An isoleucine on a strand of cytidine deaminase offers a greasy foothold in the site considered here, with a lysine and a leucine as its neighbours in the chain. The site also takes in a strand near the target's N terminus and several glutamates. The binder is a nanobody, whose variable loops are called CDR1, CDR2 and CDR3.

Target sequence: MNGFELTEQKINQLVELALRARERAYVPYSHFRVGACLMSTNGTLYCGCNIENASYTPTNCAERTAVFKAVYEGERQFSAIAVASDSENFTAPCGVCRQVLAEFCDAEMPVICINRAGEYKILALGELLPLAFSKKDME

Starting nanobody: EVQLVESGGGLVQPGRSLTLSCAASGFVASLSYEGWYRQAPGKQRELVAAILLRVIILADSVKGRFTISRDNAKNSIYLQMNSLRPEDTALYYCAARVPGRIDYYWGQGTQVTVSS

In silico complex, binder last:
């Protein structure tokens, strides 16, 4: 994505939608809400929230919910993701979600990490995944 | 630790140009995010422009007028400000982040005043 620009208006839109998506979380076991909003390279937005399961392992994170919805709709390339939670700290994707993102997203993709107050910091996906398992490793 | 020093601010007339520079020292070999923020009197600090690896992040209010660039040899970033307006008047701060860390290092700021 050489020369890709990400405007403040688009960042604020993603932040707002991630915070709204957090409110939709299904979290009866942890009571810890996470929301995400994923932008495709064509500008389409896909939101997700975490969806817990009583048996633990089937729990689906907000980022994966957003990615899977987007992939179902035919999207294969993405420009940014915003992630919010109930944490006072800036929220980054978990390791499993980083690996799911790495399947479709370039290392340079912005990850907008949001705290409970709605402030954000922006990291590149590659900063979170220096040793990420990728489809090239399977060749 | 990273130290950031801004320069290039000053008083200019509307419509003119300025170039701000930010020199980084210390552990600068691997900065992953470098950018410019500004704070006008009575307002919150806001993003102006940043480089996240090769991705350009830009405030809507400066799109088409301001350009951010990096000179890796000098460990410096620059903000070229064209077509300056009175509303661009602010204290301009340089910010940077090392990979794997969430907090920013900040410079002391350089004042830009756009006035007739």
């Amino acid at each position: 994505m050489n020369g890709f620009e990400l405007t403040e208006q688009k960042i604020n839109q993603l932040v707002e939608l991630a915070l709204r998506a957090r409110e939709r979380a299904y979290v009866p076991y942890s009571h810890f809400r996470v929301g995400a909003c994923l932008m495709s390279t064509n500008g389409t937005l896909y939101c997700g929230c975490n969806i817990e399961n009583a048996s633990y392992t089937p729990t689906n994170c907000a980022e994966r919910t957003a990615v899977f919805k987007a992939v179902y709709e035919g999207e294969r390339q993405f420009s940014a993701i915003a992630v919010a939670s109930d944490s006072e700290n800036f929220t980054a994707p978990c390791g499993v979600c980083r690996q799911v993102l790495a399947e479709f997203c370039d290392a340079e993709m912005p990850v907008i990490c949001i705290n409970r107050a709605g402030e954000y910091k922006i990291l590149a996906l590659g900063e979170l995944l220096p040793l990420a398992f990728s489809k090239k490793d399977m060749e | 630790e990273v130290q950031l020093v801004e320069s290039g601010g000053g008083l200019v007339q509307p419509g003119r140009s300025l170039t701000l520079s930010c020199a980084a020292s210390g552990f600068v070999a691997s900065l992953s995010y470098e950018g410019w923020y500004r704070q006008a009197p009575g307002k919150q600090r806001e993003l102006v422009a940043a480089i996240l690896l090769r991705v350009i992040i830009l405030a809507d209010s400066v799109k088409g007028r301001f350009t951010i660039s990096r000179d890796n040899a000098k460990n410096s970033i620059y903000l070229q400000m064209n077509s300056l307006r009175p509303e661009d008047t602010a204290l301009y701060y340089c910010a940077a982040r090392v990979p794997g860390r969430i907090d920013y290092y900040w410079g002391q700021g350089t004042q830009v005043t756009v006035s007739s």

Every structure and outcome here is a computer prediction, and none has been measured at the bench. Residues are numbered sequentially along each chain, without an antibody numbering scheme.

At the start, CDR2 pairs its backbone with the target's Phe4, Leu6 and Glu8 and lays side chains against Pro110 and Ile122. CDR3 meets the target's Lys121, Leu123 and Glu127. Each step alters the working design, meaning the best one so far, and its substitutions are carried forward only if the variant scores above it.

Step 1 changes arginine 54 to threonine in CDR2, with arginine 97 to asparagine and aspartate 103 to glutamine in CDR3, and scores far below the start. The original residues form salt bridges with the target's Glu108, Glu127 and Lys121, respectively. Their replacements are all neutral, and the variant cannot be placed confidently on the target. Lost charge pairing is a plausible cause, though no single substitution can be blamed.

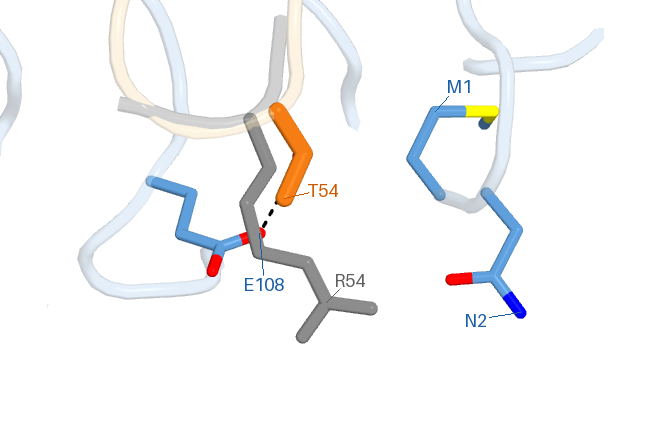
Arginine 54 to threonine near the target's Asn2 and Glu108, with the old side chain gray, the new one orange and target residues blue. Only one of the repeated predictions is pictured each time, with dashes for its possible hydrogen bonds; some don't hold up in repeat predictions, and the text doesn't count them.

Step 2 combines arginine 97 to threonine, aspartate 103 to glutamate and tyrosine 104 to methionine, giving a much poorer predicted binder. In the working design, Arg97 also hydrogen bonds to the backbone of the target's Ile122 and rests on Leu123, while the binder's Tyr104 leans on target Lys121. No reliable arrangement emerges for the variant. A short threonine probably cannot match arginine's reach, but the other changes may contribute.

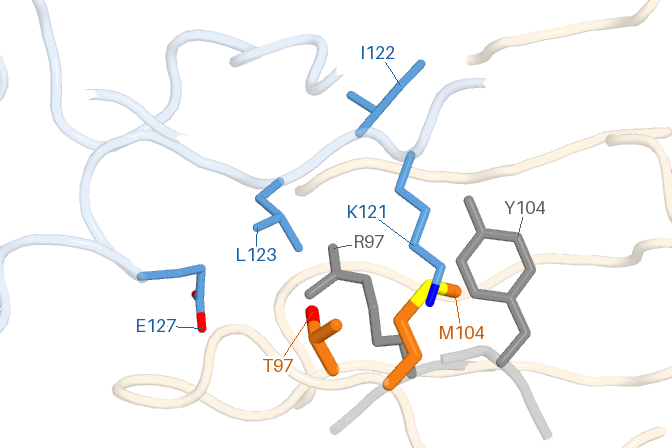
Arginine 97 to threonine and tyrosine 104 to methionine, with the target's Lys121, Ile122, Leu123 and Glu127.

Step 3, isoleucine 57 to methionine in CDR2, scores below the working design. Ile57 sits against the target's Ile122, and with methionine the binding geometry becomes uncertain. Both side chains are hydrophobic, which suggests that isoleucine's branched, less flexible shape matters too.

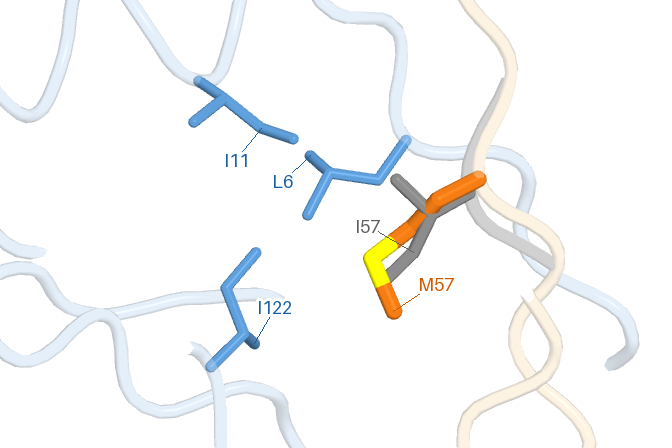
Isoleucine 57 to methionine beside the target's Leu6, Ile11 and Ile122.

In step 4, serine 32 to lysine, isoleucine 56 to phenylalanine and arginine 97 to tyrosine make a far poorer predicted binder. Ser32, in CDR1, hydrogen bonds to the target's Glu127, and the binder's Ile56 pairs its backbone with target Phe4 and Leu6 while touching Glu5. The variant has no dependable placement, so added bulk cannot be separated from the loss of Arg97.

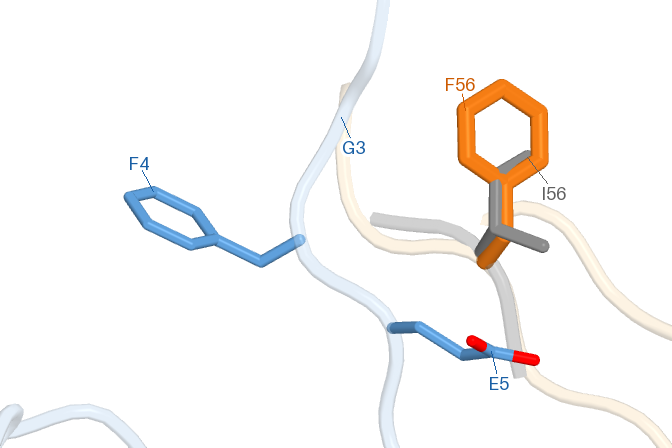
Isoleucine 56 to phenylalanine alongside the target's Gly3, Phe4 and Glu5.

Step 5 changes leucine 58 to arginine in CDR2 and scores about level with the working design. Leu58 makes backbone hydrogen bonds with the target's Leu6 and Glu8. Arginine keeps the bond to Glu8, loses the one to Leu6 and adds a salt bridge with target Glu5. Gain and loss may cancel, and leucine stays.

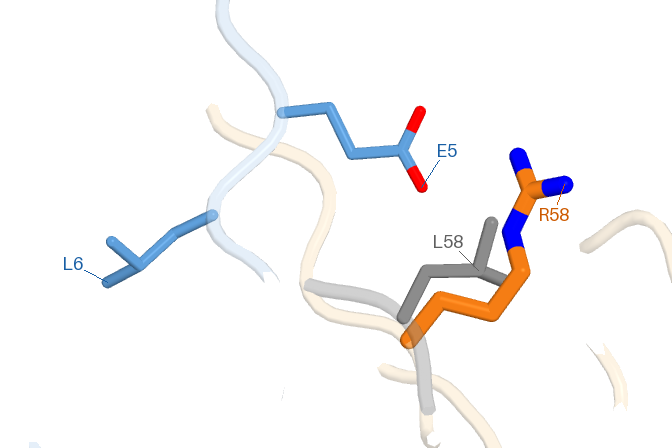
Leucine 58 to arginine near the target's Glu5 and Leu6.

Step 6, isoleucine 57 to alanine, falls far below the working design. Alanine's methyl group is probably too small to replace isoleucine's packing against the target's Ile122, and the complex is no longer predicted with confidence. Read alongside methionine's smaller setback, this suggests that the position needs both volume and shape.

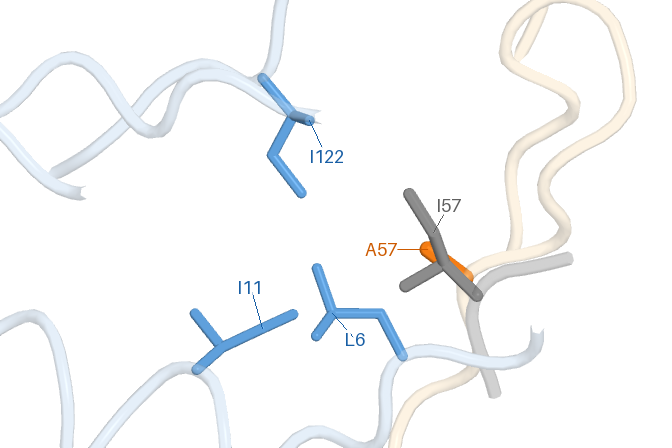
Isoleucine 57 to alanine, with the target's Leu6, Ile11 and Ile122.

Step 7 brings together arginine 54 to threonine, isoleucine 56 to tryptophan and isoleucine 57 to arginine, and the result is a much poorer predicted binder. The old side chains touch the target's Glu108, Glu5 and Ile122, respectively, while the new contacts are too uncertain to read. Putting a charge against hydrophobic Ile122 is likely costly, although this step does not isolate that effect.

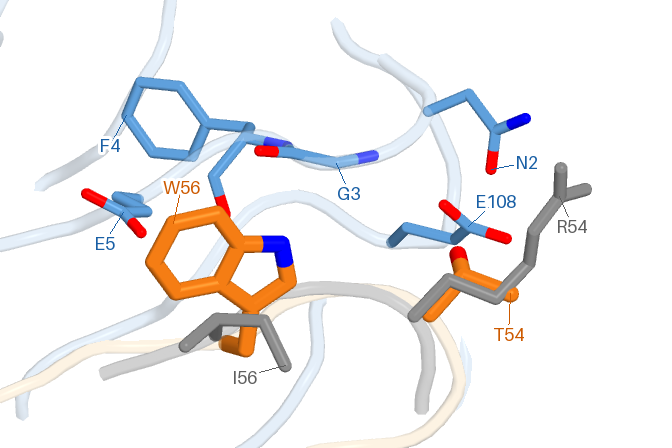
Arginine 54 to threonine and isoleucine 56 to tryptophan, laid onto the earlier design's pose near the target's Asn2, Phe4, Glu5 and Glu108.

Step 8, leucine 58 to isoleucine, scores above the working design and is carried forward. The backbone bonds to the target's Leu6 and Glu8 remain, and the side chain now lies against Glu5 and Thr7 on the target's strand. Isoleucine branches close to the backbone and favors extended conformations, so it may support the pairing as well as add packing.

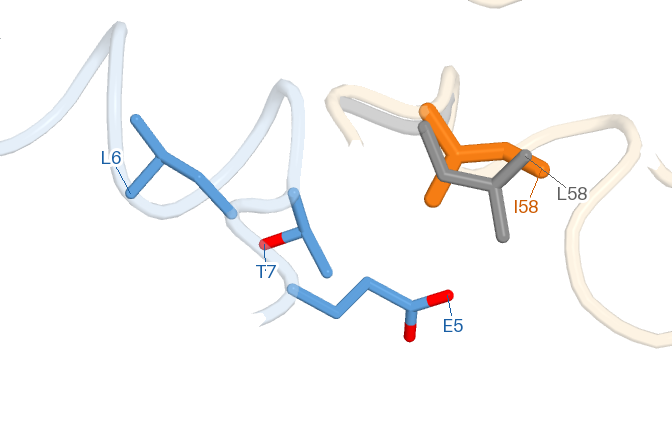
Leucine 58 to isoleucine beside the target's Glu5, Leu6 and Thr7.

With step 9, tyrosine 33 to valine in CDR1, the nanobody becomes a poorer predicted binder. Tyrosine only grazes the target's Ile122, and valine makes no lasting contact, so the effect seems indirect. The binder's Glu34 comes close to the like-charged target Glu127, which loses its hydrogen bond from binder Ser32. The binder's Leu53 and Ile58 also lose some packing, and new contacts from its Leu52 and Gly100 apparently do not compensate.

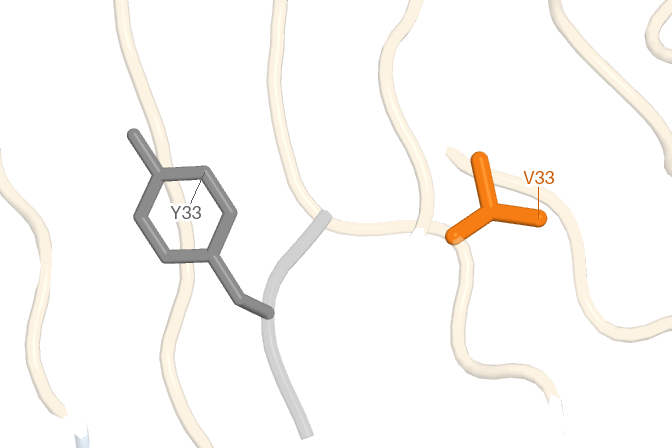
Tyrosine 33 to valine, with the old binder laid onto the new pose and no target residue close enough to draw.

Step 10 changes leucine 52 to tyrosine, valine 55 to leucine and isoleucine 102 to tyrosine, and scores far below the working design. In CDR2, Leu52 covers the target's Pro110, Leu123 and Ala124, and Val55 meets target Phe4 and Pro110. In CDR3, Ile102 nestles against target Phe90, Lys121 and Leu123. Every replacement is larger, so crowding could explain why no convincing complex is found.

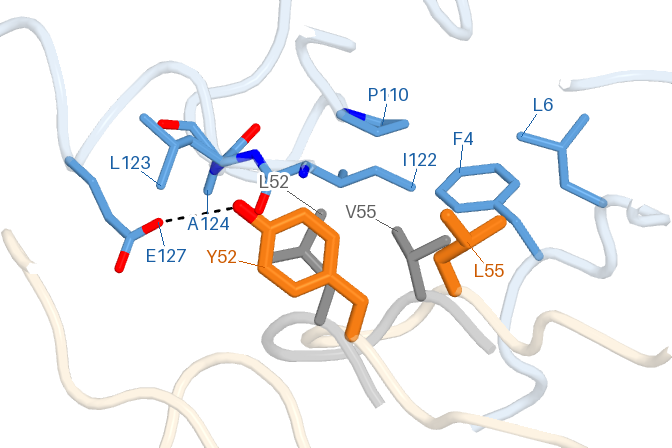
Leucine 52 to tyrosine and valine 55 to leucine among the target's Phe4, Pro110, Ile122, Leu123 and Ala124.

Step 11, proline 99 to tyrosine in CDR3, gives a better predicted binder, which becomes the working design. Proline scarcely reaches the target's Glu127, whereas tyrosine lies against Gly126 and Glu127 in the target's helix and hydrogen bonds to their backbone. The binder's Gly100 also gains a backbone bond to Glu127, perhaps because removing proline lets the loop adjust.

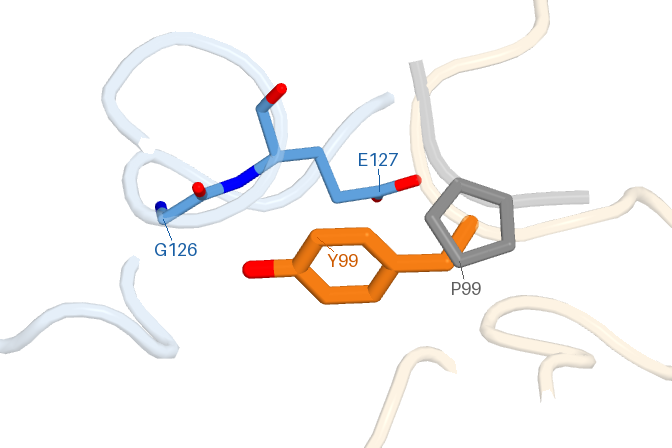
Proline 99 to tyrosine beside the target's Gly126 and Glu127.

Step 12 combines leucine 53 to lysine, arginine 54 to serine and tyrosine 99 to histidine, and roughly ties with the working design, which is retained. Lys53 keeps contact with the target's Glu108 but not Ala124. Ser54 trades the salt bridge for hydrogen bonds to target Asn2 and Glu108, and His99 still touches target Glu127 without tyrosine's hydrogen bonds. The new polar contacts may offset the losses.

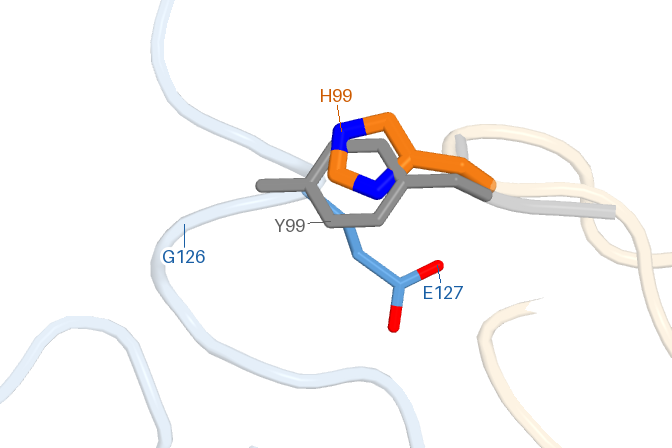
Tyrosine 99 to histidine near the target's Gly126 and Glu127.

In step 13, valine 55 to isoleucine, alanine 59 to asparagine and arginine 97 to tyrosine score far below the working design. Val55 fits against the target's Phe4 and Pro110, while Ala59, also in CDR2, just brushes target Glu8. The variant's position is unresolved. Losing Arg97 again accompanies a large drop, which is suggestive, but it is never replaced alone.

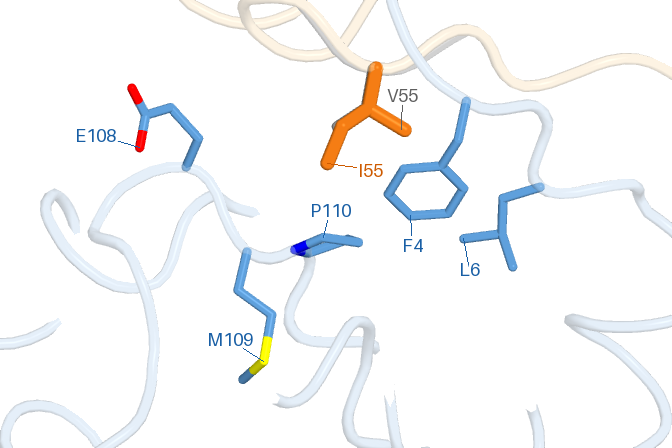
Valine 55 to isoleucine among the target's Phe4, Leu6, Glu108 and Pro110.

Step 14 changes serine 32 to glycine, arginine 101 to threonine and tyrosine 104 to aspartate, and scores above the working design, so all three are kept. Asp104 replaces tyrosine's packing on the target's Lys121 with a salt bridge, while binder position 101 stays at the fringe of the interface. Target Glu127 loses both its hydrogen bond from binder position 32 and its salt bridge with Arg97. The new charge pair may outweigh these losses, but the credit belongs to the set.

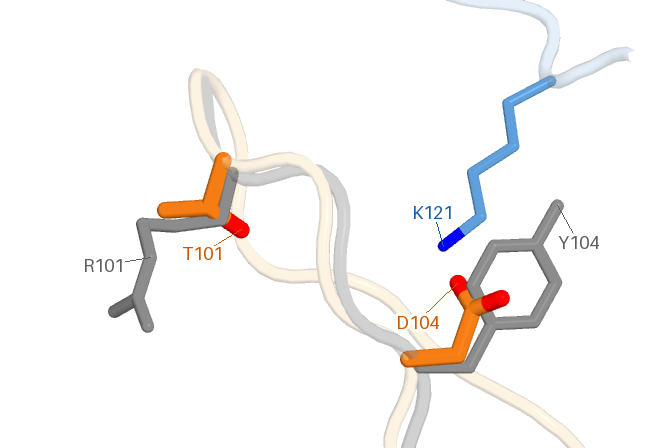
Arginine 101 to threonine and tyrosine 104 to aspartate, with the target's Lys121.

Step 15, leucine 52 to histidine, yields a far poorer predicted binder. Leucine spans the target's Pro110, Ile122, Leu123 and Ala124. Histidine gains a hydrogen bond to target Glu127 but lets go of Pro110 and Ile122, and the binder's Leu53 and Ile56 lose packing too. A polar ring seems ill suited to this hydrophobic patch.

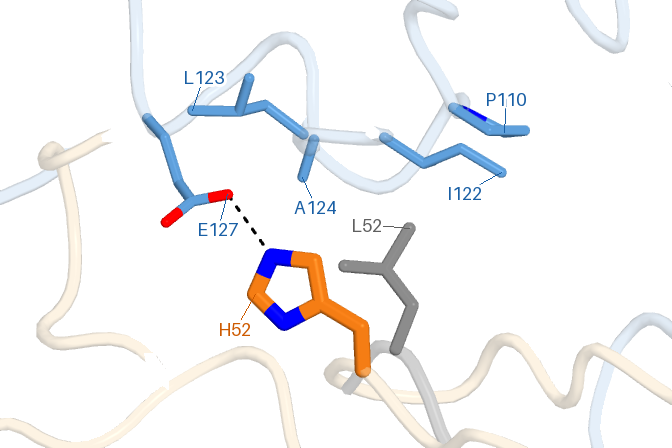
Leucine 52 to histidine among the target's Pro110, Ile122, Leu123, Ala124 and Glu127.

Step 16 changes arginine 54 to tyrosine and scores below the working design. Arginine hydrogen bonds to the target's Asn2 and forms a salt bridge with Glu108, whereas tyrosine merely skims target Phe4. Since the serine variant engages both partners and holds level, polar contact may matter more here than positive charge itself.

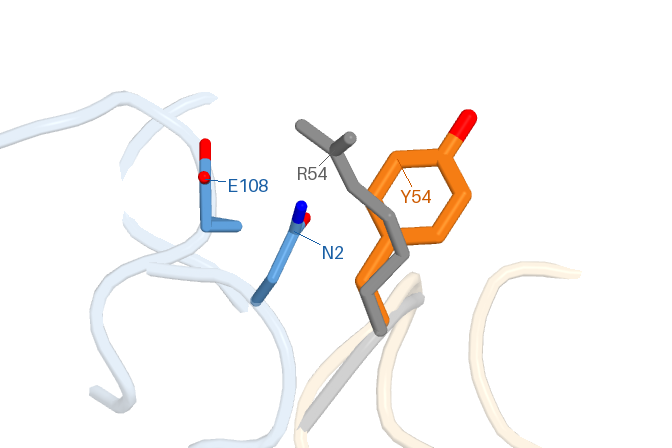
Arginine 54 to tyrosine near the target's Asn2 and Glu108.

Step 17, leucine 53 to histidine, leaves predicted binding about unchanged and is not kept. Histidine still touches the target's Glu108 but loses Ala124, and the binder's Leu52 slips off target Pro110. As with lysine earlier, this position's contact with Ala124 appears dispensable.

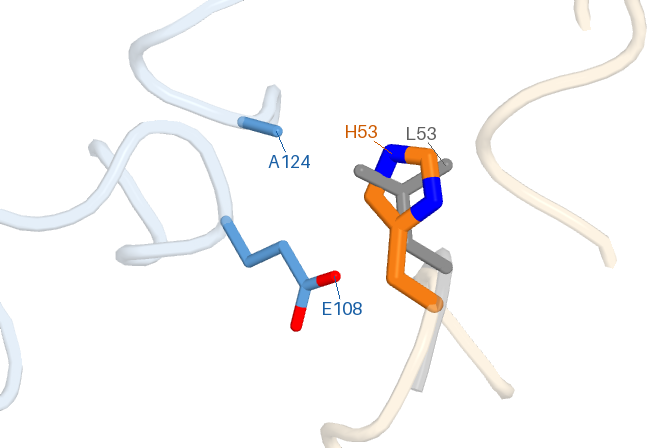
Leucine 53 to histidine beside the target's Glu108 and Ala124.

Step 18, tyrosine 99 to glycine, scores far below the working design. The hydrogen bonds to the backbone of the target's Gly126 and Glu127 disappear, leaving only a faint touch on Glu127. Glycine has no side chain to cover the helix and may also make CDR3 too flexible.

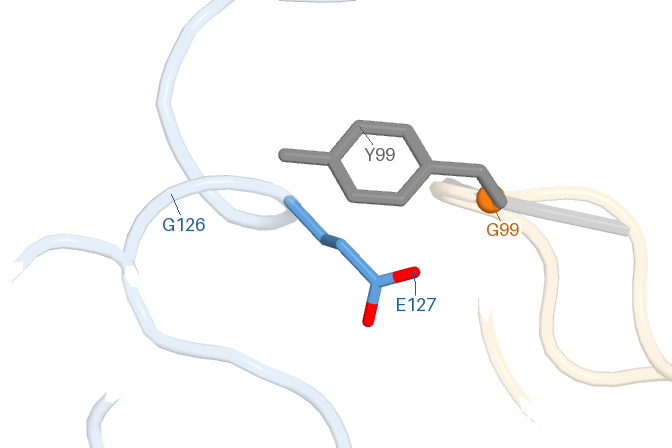
Tyrosine 99 to glycine near the target's Gly126 and Glu127.

The best design overall comes from step 14 and carries serine 32 to glycine, leucine 58 to isoleucine, proline 99 to tyrosine, arginine 101 to threonine and tyrosine 104 to aspartate. It is a far better predicted binder than the start, although its interface is modelled with only moderate confidence.

Final nanobody: EVQLVESGGGLVQPGRSLTLSCAASGFVASLGYEGWYRQAPGKQRELVAAILLRVIIIADSVKGRFTISRDNAKNSIYLQMNSLRPEDTALYYCAARVYGTIDDYWGQGTQVTVSS

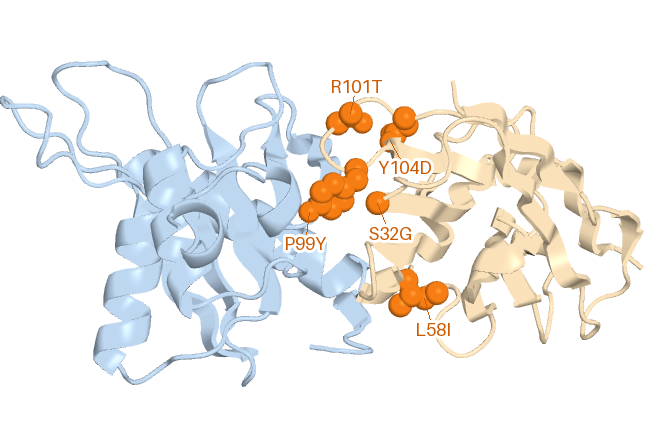
The final complex, with the target pale blue, the binder pale orange and side chains that differ from the start as orange spheres.

Against this target, the predictions favor a CDR2 that pairs its backbone with the target's N-terminal strand and presents branched hydrophobic side chains. The binder's Leu52 and Ile57 cover the patch around target Ile122, and its Ile58 lies along the strand. Binder Val55 and Ile102 add packing, though neither is tested alone. Position 54 appears to need a polar group that reaches target Asn2 and Glu108, while position 53 is more forgiving.

In CDR3, the predictions favor a ring at 99, with tyrosine best supported, against the target's Gly126 and Glu127. Less directly, they support keeping Arg97 and placing aspartate at 104 opposite target Lys121. The choices they disfavor are a polar ring at 52, tyrosine at 54, a small or flexible side chain at 57, glycine at 99, and valine in place of Tyr33, which seems to matter despite hardly meeting the target.